Student: The target is an EthD domain-containing protein from Actinomycetes, with this sequence: MHKLLVLYPHPTDPEAFKAHYEGTHLPLAAKLPGMLDHRYTFEVHAEPESPYFALFEADFPDAATMAAALASPEGQAVQADVPNYATGGAVVLDYPVLTR

The starting binder is this nanobody: EVQLVESGGGLVQAGESLRLSCAASGSIASADQVGWYRQPPGKQREGVAAILRNGRTEYAESVKGRFAISKANAKNTVYLQMNSLRPEDTAVYYCKVWLGWPNYWGQGTQVTVSS

Predicted starting complex, target first:
């Protein structure tokens, strides 16, 4: 299993972020080919305070499937949409999931 | 790659105005987003104002009605007009330009507002 993680620092207007994210971005992200599952939150806790406002997680069978998804027209549409809401930027990470 | 240089900061008294400029080394006409951010002493960097791709502007609640962001494409420059300044506006101010996936940050300009 391979995971995509997107972390969003605090945006200039949090309500505008949430409205666009749920109304436009998530419908685009749901179309990613080969994605097994995905989830998100607007509540990220850390001490003394979280540097992140929101996060998104997606599961793929392997790194090759994830790379193909991001290179697809659907992946390109997702990436092109991020500047429409992420005024705090976005940190994009991916990694293999190890289990015992 | 685009370089950004902020200018126009300084020491001012509460109630005064400043205009910050952010000069880009290349075209910003097609930028997906431009914005101003600030880092108050001892605090995390926070968003102040942004112009989004469709021309929509966003402002932090704390600056609405006092600050105005603008972009002059012919000059490759982003501006922040700051009116009715308060001591709480004291921070290092950074501009950011999002051109595709790598976004670019300036080095910052200090604004200090004395009472």
């Amino acid at each position: 299993m391979h995971k995509l993680l997107v972390l969003y620092p605090h945006p200039t207007d949090p309500e505008a972020f949430k409205a666009h994210y749920e109304g436009t971005h998530l419908p685009l992200a749901a179309k990613l080919p080969g994605m097994l599952d995905h989830r998100y939150t607007f509540e990220v806790h850390a001490e003394p305070e979280s540097p992140y406002f929101a996060l998104f997680e997606a599961d793929f069978p392997d790194a090759a499937t994830m790379a193909a998804a991001l290179a697809s027209p659907e992946g390109q549409a997702v990436q092109a949409d991020v500047p429409n809401y992420a005024t705090g930027g976005a940190v994009v990470l991916d990694y293999p999931v190890l289990t015992r | 790659e685009v370089q950004l240089v902020e200018s126009g900061g300084g020491l001012v008294q509460a109630g005064e105005s400043l205009r910050l400029s952010c000069a880009a080394s290349g075209s910003i006409a097609s930028a997906d987003q431009v914005g101003w951010y600030r880092q108050p002493p001892g605090k995390q960097r926070e968003g102040v104002a942004a112009i989004l791709r469709n021309g929509r502007t966003e402002y932090a609640e704390s600056v609405k009605g006092r600050f105005a962001i603008s972009k002059a494409n012919a000059k490759n420059t982003v501006y922040l007009q700051m009116n009715s300044l308060r001591p709480e506006d004291t921070a290092v101010y950074y501009c950011k330009v999002w051109l595709g996936w790598p976004n670019y940050w300036g080095q910052g300009t200090q604004v200090t507002v004395s009472s």

With residues numbered sequentially along each chain, how does the nanobody sit?

Tutor: It gathers around the target's stretch from V82 to A90. In CDR1, D32 and Q33 rest against the target's P83, and Q33 hydrogen bonds to its backbone. The target's T87 is touched by binder Q33, Y37 and L52, while Y37 and K96 hydrogen bond to its backbone. In CDR3, W98 covers the target's V82, P83, A86 and G89, and W101 meets V82 and A90. Further out, binder E58 lies against target D13, and binder Q44 hydrogen bonds to target E49.

Every binding outcome here is judged from a predicted structure, so both are computed rather than measured. Each variant is compared with the template, meaning the best design so far.

Student: What does the mutation L52F do in the binder's CDR2?

Tutor: It is predicted to improve binding. Leucine touches only the target's T87, whereas phenylalanine reaches both N84 and T87. The broad ring probably covers more of this surface, where a helix gives way to a loop. Binder Q44 also gains a hydrogen bond to the backbone of target S50. The template now carries F52.

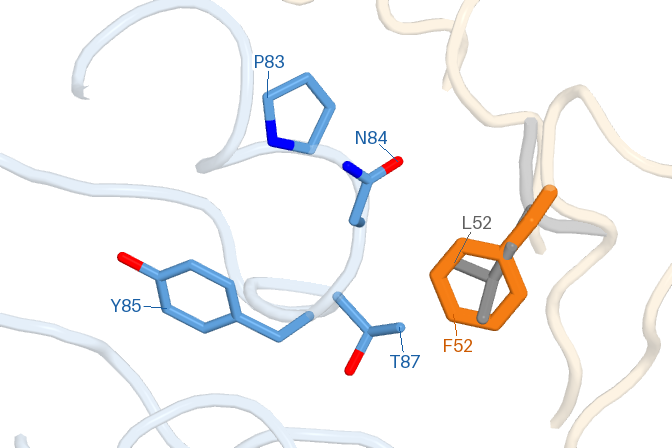
L52F near target P83, N84, Y85 and T87, with the old side chain gray, the new one orange and target residues blue. Only one of the repeated predictions is pictured each time, with dashes for its possible hydrogen bonds; a bond that most other predictions lack is treated as absent in the text.

Student: And Q33N, in CDR1?

Tutor: Predicted affinity is essentially unchanged. Asparagine is one carbon shorter, and it keeps the hydrogen bond to the backbone of target P83 while giving up the contact with T87. That suggests the hydrogen bond is the more useful part of this residue's work. The template keeps Q33.

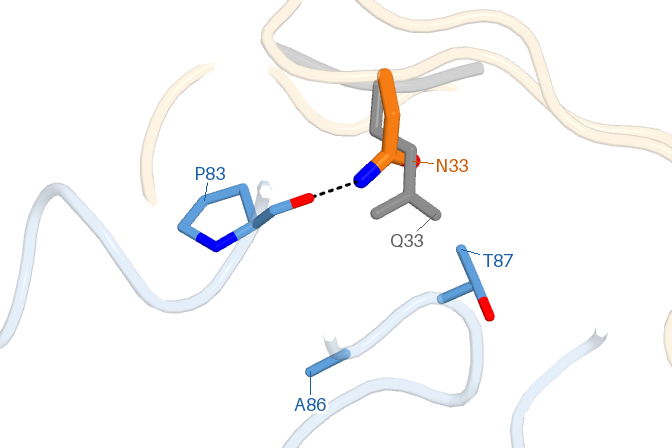
Q33N beside target P83, A86 and T87.

Student: What about D32Y, next door?

Tutor: The modelled interaction gets much weaker. Aspartate rests on the target's P83, but with tyrosine no reliable binding arrangement emerges, so there are no new contacts to examine. Aromatic rings often stack well on proline, yet this position may need a small or polar side chain. D32 stays.

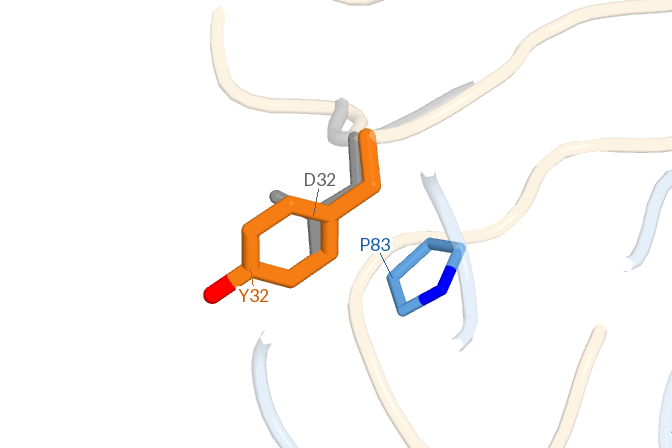
D32Y near target P83, with the variant superposed on the template's pose.

Student: How does E58L fare in CDR2?

Tutor: It is predicted to impair binding severely. Glutamate lies against the target's D13, putting two negative charges close together, so removing one might look helpful. With leucine, however, the complex cannot be modelled with confidence. Perhaps the carboxylate suits the wider polar surroundings, though its one contact doesn't explain the result. The template retains E58.

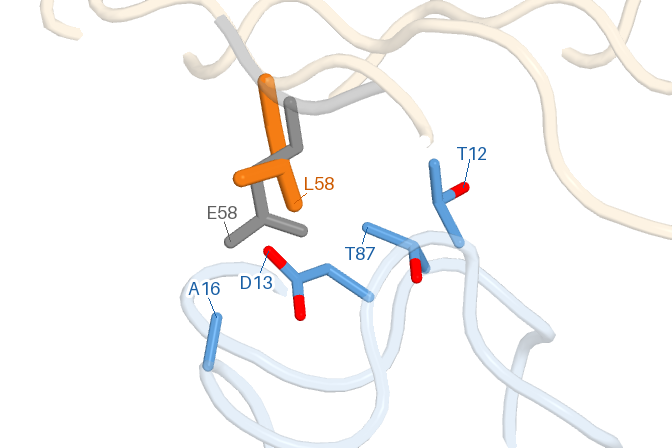
E58L alongside target T12, D13, A16 and T87.

Student: Suppose we take F52K.

Tutor: Predicted affinity decreases sharply. The phenylalanine's packing against target N84 and T87 gives way to an uncertain placement of the whole nanobody. Lysine has a greasy stem, but it offers no flat face, and its charged tip is probably costly to bury here.

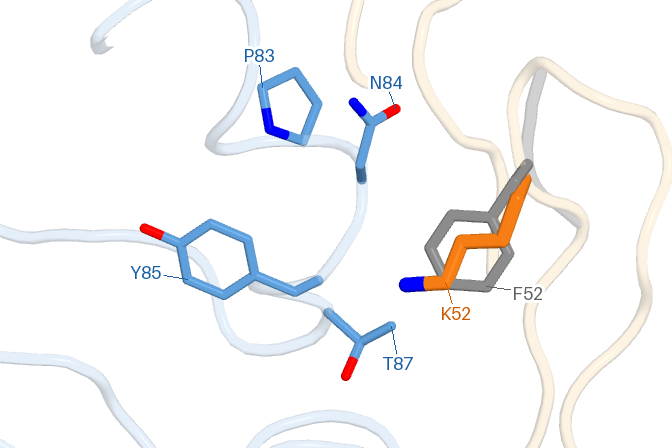
F52K near target P83, N84, Y85 and T87, with the variant overlaid on the template's pose.

Student: And the opposite charge, F52E?

Tutor: This too is predicted to diminish binding greatly. The ring that lies on target N84 and T87 is gone, and no dependable pose is found. Since both signs of charge fare badly, the likely trouble is putting any charge where a nonpolar side chain shields the surface.

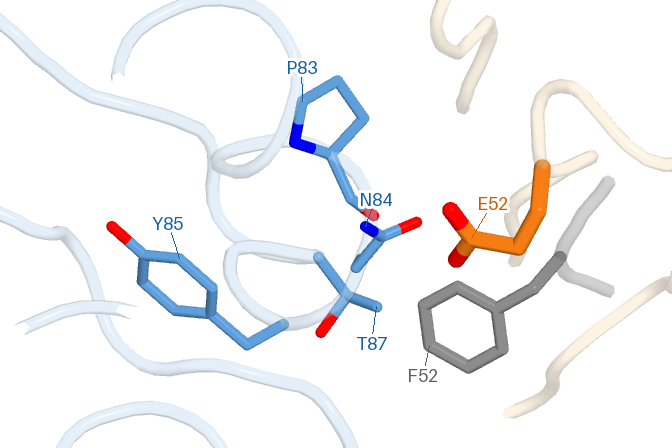
F52E with target P83, N84, Y85 and T87.

Student: What happens with F52H, which keeps a ring?

Tutor: The modelled interaction becomes far weaker. Histidine yields no trustworthy counterpart to the phenylalanine's contacts with target N84 and T87. Its ring is smaller and holds two nitrogens that want hydrogen bond partners. As leucine is workable here, nonpolar character seems to matter more than aromaticity. F52 remains in the template.

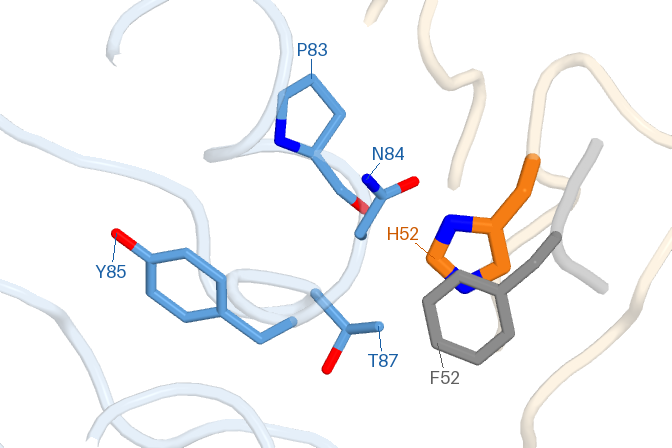
F52H next to target P83, N84, Y85 and T87.

Student: Back in CDR1, what does D32V do?

Tutor: Predicted affinity falls steeply. Valine is close in size to the aspartate that touches target P83, yet the nanobody's position becomes uncertain. Bulk alone therefore cannot account for both this and the tyrosine result. Aspartate's charge, or its influence on the shape of CDR1, may be what both lack.

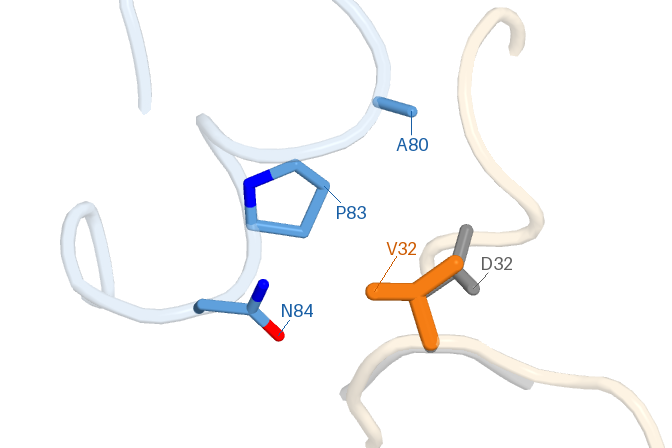
D32V near target A80, P83 and N84.

Student: What about Q33L?

Tutor: It is predicted to impair binding heavily. Glutamine hydrogen bonds to the backbone of target P83 and touches T87, while the leucine variant has no credible docked arrangement. Leucine's side chain cannot form a hydrogen bond. Together with the tolerated asparagine, this points to the amide as the feature that counts, and Q33 stays.

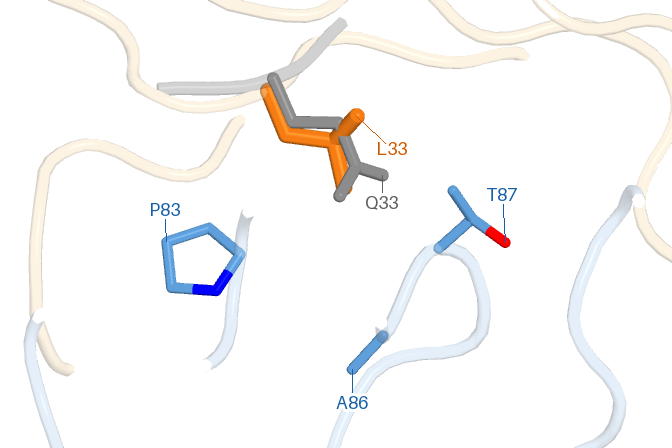
Q33L beside target P83, A86 and T87.

Student: How does G100D turn out, in CDR3?

Tutor: It is predicted to boost binding. Neither glycine nor aspartate makes a lasting contact with the target. Elsewhere, binder Q44 loses its hydrogen bond to target S50 and binder W98 loses touch with target G89, so the contacts don't explain the gain. Replacing a flexible glycine might steady the loop, but that is conjecture. D100 joins F52 in the template.

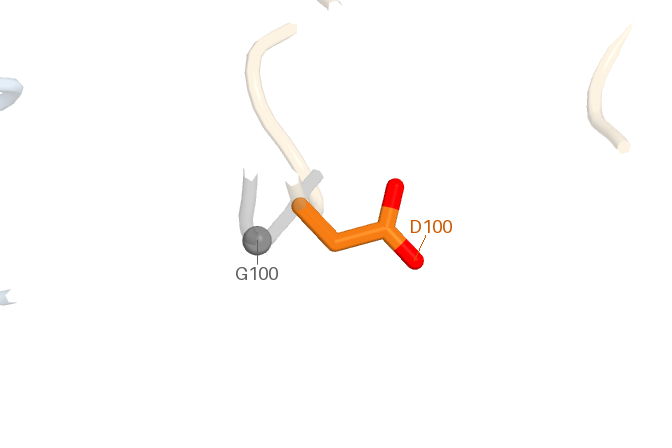
G100D, with no target residue close enough to be drawn.

Student: And E58D?

Tutor: Predicted affinity increases. Like glutamate, the shorter aspartate sits against the target's D13, with the like charges still close. What is new is a salt bridge from the binder's framework residue K64 to D13, while binder Q44 loses its hydrogen bond and packing with target E49. The shorter acid may let the lysine approach and offset the repulsion. The template now has F52, D58 and D100.

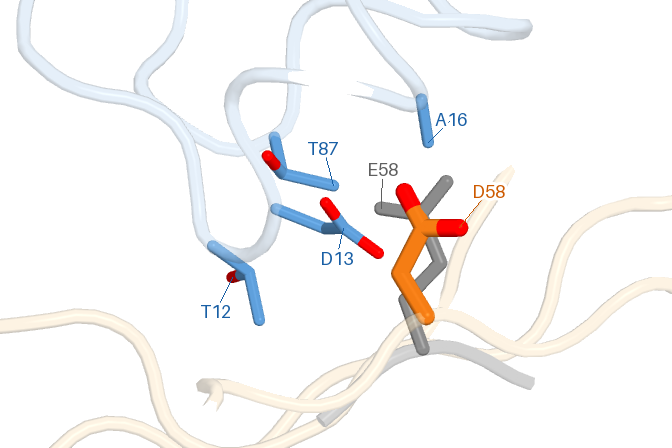
E58D alongside target T12, D13, A16 and T87.

Student: What does R56T do in CDR2?

Tutor: The modelled interaction weakens drastically. In the template, arginine hydrogen bonds to the backbone of target N84, and with threonine there is no convincing pose. Backbone carbonyls near the end of a helix are good partners for arginine's long, positively charged side chain, and threonine is probably too short to take over. R56 is kept.

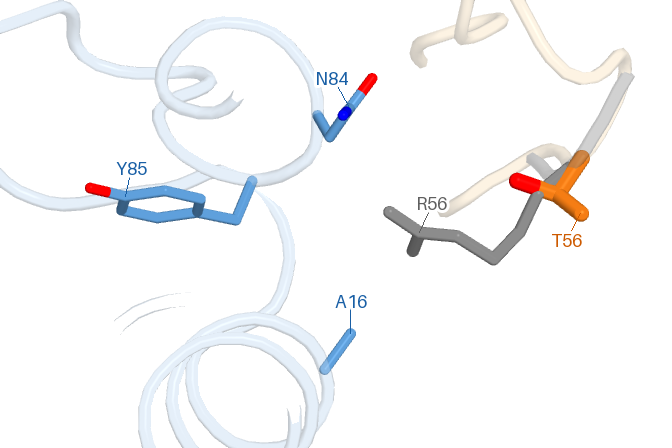
R56T near target A16, N84 and Y85, with the variant superposed on the template's pose.

Student: What if we make D58A?

Tutor: That is predicted to diminish binding markedly. Where aspartate presses against target D13, alanine only grazes T12 and D13. Binder W98 regains its contact with target G89, but this does not compensate. Any relief from charge repulsion seems to be outweighed by losing the acidic side chain.

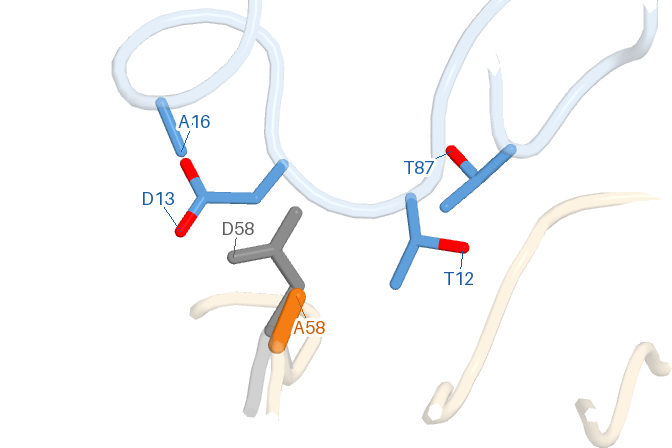
D58A with target T12, D13, A16 and T87.

Student: And D58L, on this template?

Tutor: Predicted affinity decreases by a wide margin. Leucine touches target A16 as well as D13, binder Q44 recovers its hydrogen bond and packing with target E49, and binder W98 meets target G89 again. However, the salt bridge between binder K64 and target D13 disappears. Added contacts need not make a better interface, and this charged patch appears to prefer a polar arrangement to hydrophobic filling.

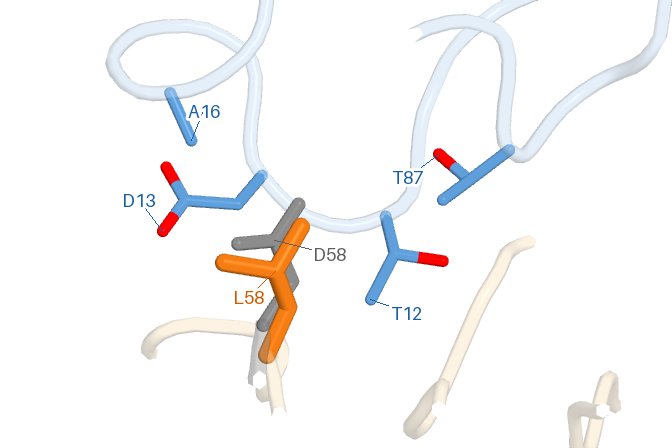
D58L against target T12, D13, A16 and T87.

Student: How about D58Y?

Tutor: It is predicted to impair binding substantially. Aspartate fits beside target D13, whereas tyrosine leaves the binding mode unresolved. Its hydroxyl can hydrogen bond, but it is neutral and sits at the end of a large ring, so it is probably a poor substitute for a compact carboxylate. The template holds on to D58.

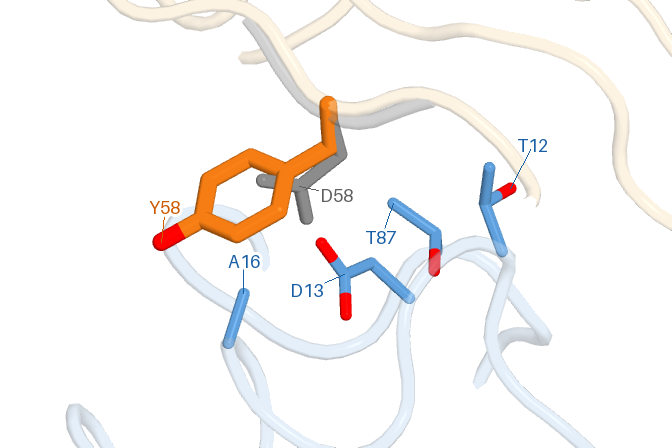
D58Y near target T12, D13, A16 and T87, with the variant overlaid on the template's pose.

Student: What is the effect of F52Y?

Tutor: The modelled interaction gets weaker, though less dramatically than with lysine, glutamate or histidine. In this template phenylalanine lies on target P83, N84 and T87, and tyrosine touches the same residues. The contacts therefore don't distinguish them. The added hydroxyl may carry a cost for leaving water, which would fit the other polar replacements here. F52 stays.

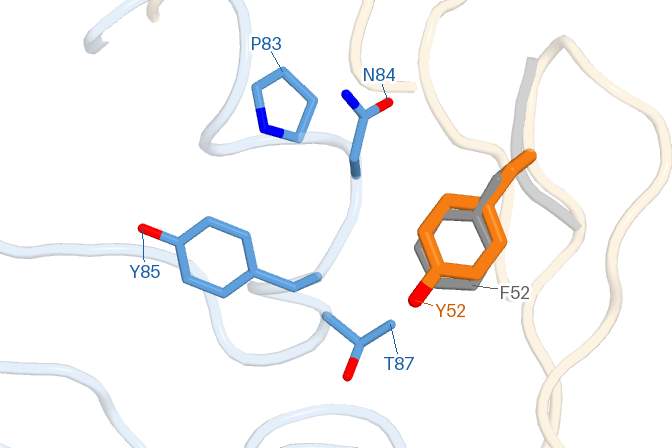
F52Y beside target P83, N84, Y85 and T87.

Student: And W101Y, in CDR3?

Tutor: Predicted affinity holds about level. Tryptophan touches the target's V82, while the smaller tyrosine has no persistent contact with the target. That bit of packing appears to contribute little, perhaps because binder W98 also covers V82. With nothing gained, the template keeps W101.

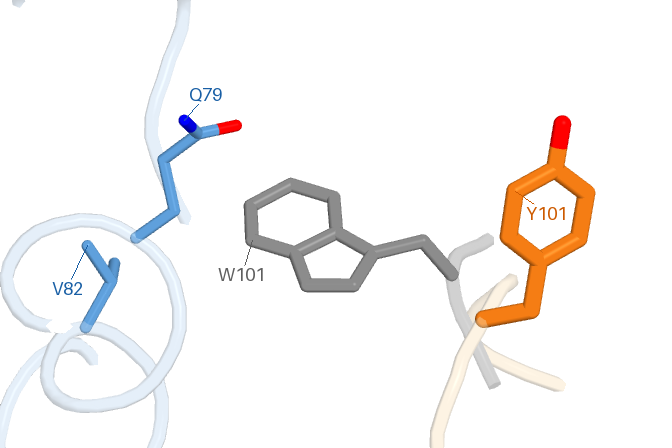
W101Y near target Q79 and V82.

Student: What does K96G do?

Tutor: It is predicted to diminish binding. Lysine hydrogen bonds to the backbone of target T87, and glycine makes no stable contact. The interface also rearranges: binder Y37 and R56 lose their hydrogen bonds to the target backbone, and binder D58 stops packing against target D13.

In exchange, binder Y37 touches target G88, binder A50 touches target T87, and binder G47 forms a backbone-to-backbone hydrogen bond with target H10. The lysine thus seems to help hold the nanobody in a position that several other contacts depend on, and it is retained.

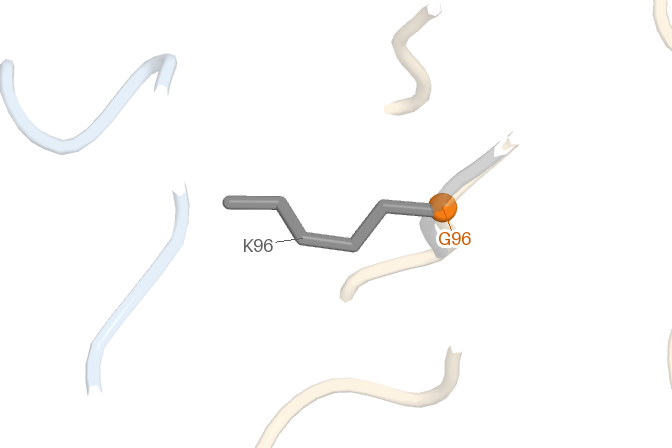
K96G, with the template superposed on the variant's pose and no target residue near enough to be drawn.

Student: What about D58H?

Tutor: Predicted affinity drops a long way. Aspartate's contact with target D13 is replaced by a complex too uncertain to interpret. Histidine could in principle pair with an acid, but it is bulkier and mostly uncharged at neutral pH. Among the residues tried at position 58, only the acids fare well, so D58 remains.

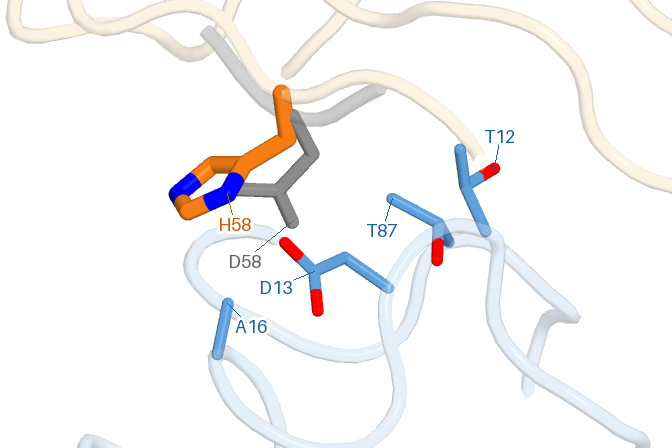
D58H near target T12, D13, A16 and T87, with the variant superposed on the template's pose.

Student: Which design comes out best overall?

Tutor: The one carrying L52F, E58D and G100D. It is predicted to bind far better than the starting nanobody, although its modelled interface is only moderately certain.

Its sequence is: EVQLVESGGGLVQAGESLRLSCAASGSIASADQVGWYRQPPGKQREGVAAIFRNGRTDYAESVKGRFAISKANAKNTVYLQMNSLRPEDTAVYYCKVWLDWPNYWGQGTQVTVSS

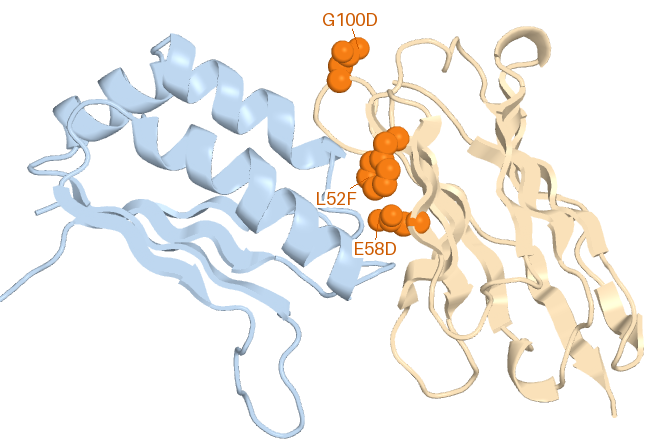
The whole final complex, with the target pale blue, the binder pale orange and the side chains that differ from the start as orange spheres.

Student: So what does this target want from a binder?

Tutor: The predictions favor a binder that covers the target's V82 to T87 and hydrogen bonds to the backbone there. Binder Q33 reaches the backbone of P83, R56 that of N84, and Y37 and K96 that of T87. Position 33 accepts either amide, while the long, basic side chains at 56 and 96 are worth preserving.

For packing, they favor a nonpolar side chain at binder position 52, with phenylalanine the best of those tried, lying over target P83, N84 and T87. Binder W98 covers the neighboring V82, P83 and A86, though its importance, like that of Y37, is untested by mutation. Position 101 tolerates tryptophan or tyrosine.

They also favor aspartate at binder positions 32, 58 and 100. D32 rests on target P83, D58 sits by target D13 with binder K64 supplying a salt bridge to that residue, and D100 appears to help indirectly.

The changes to avoid, by these predictions, are charged or polar groups at 52, hydrophobic replacements at 32 and 33, truncation at 56 or 96, and loss of the acid at 58, even though it faces another acid.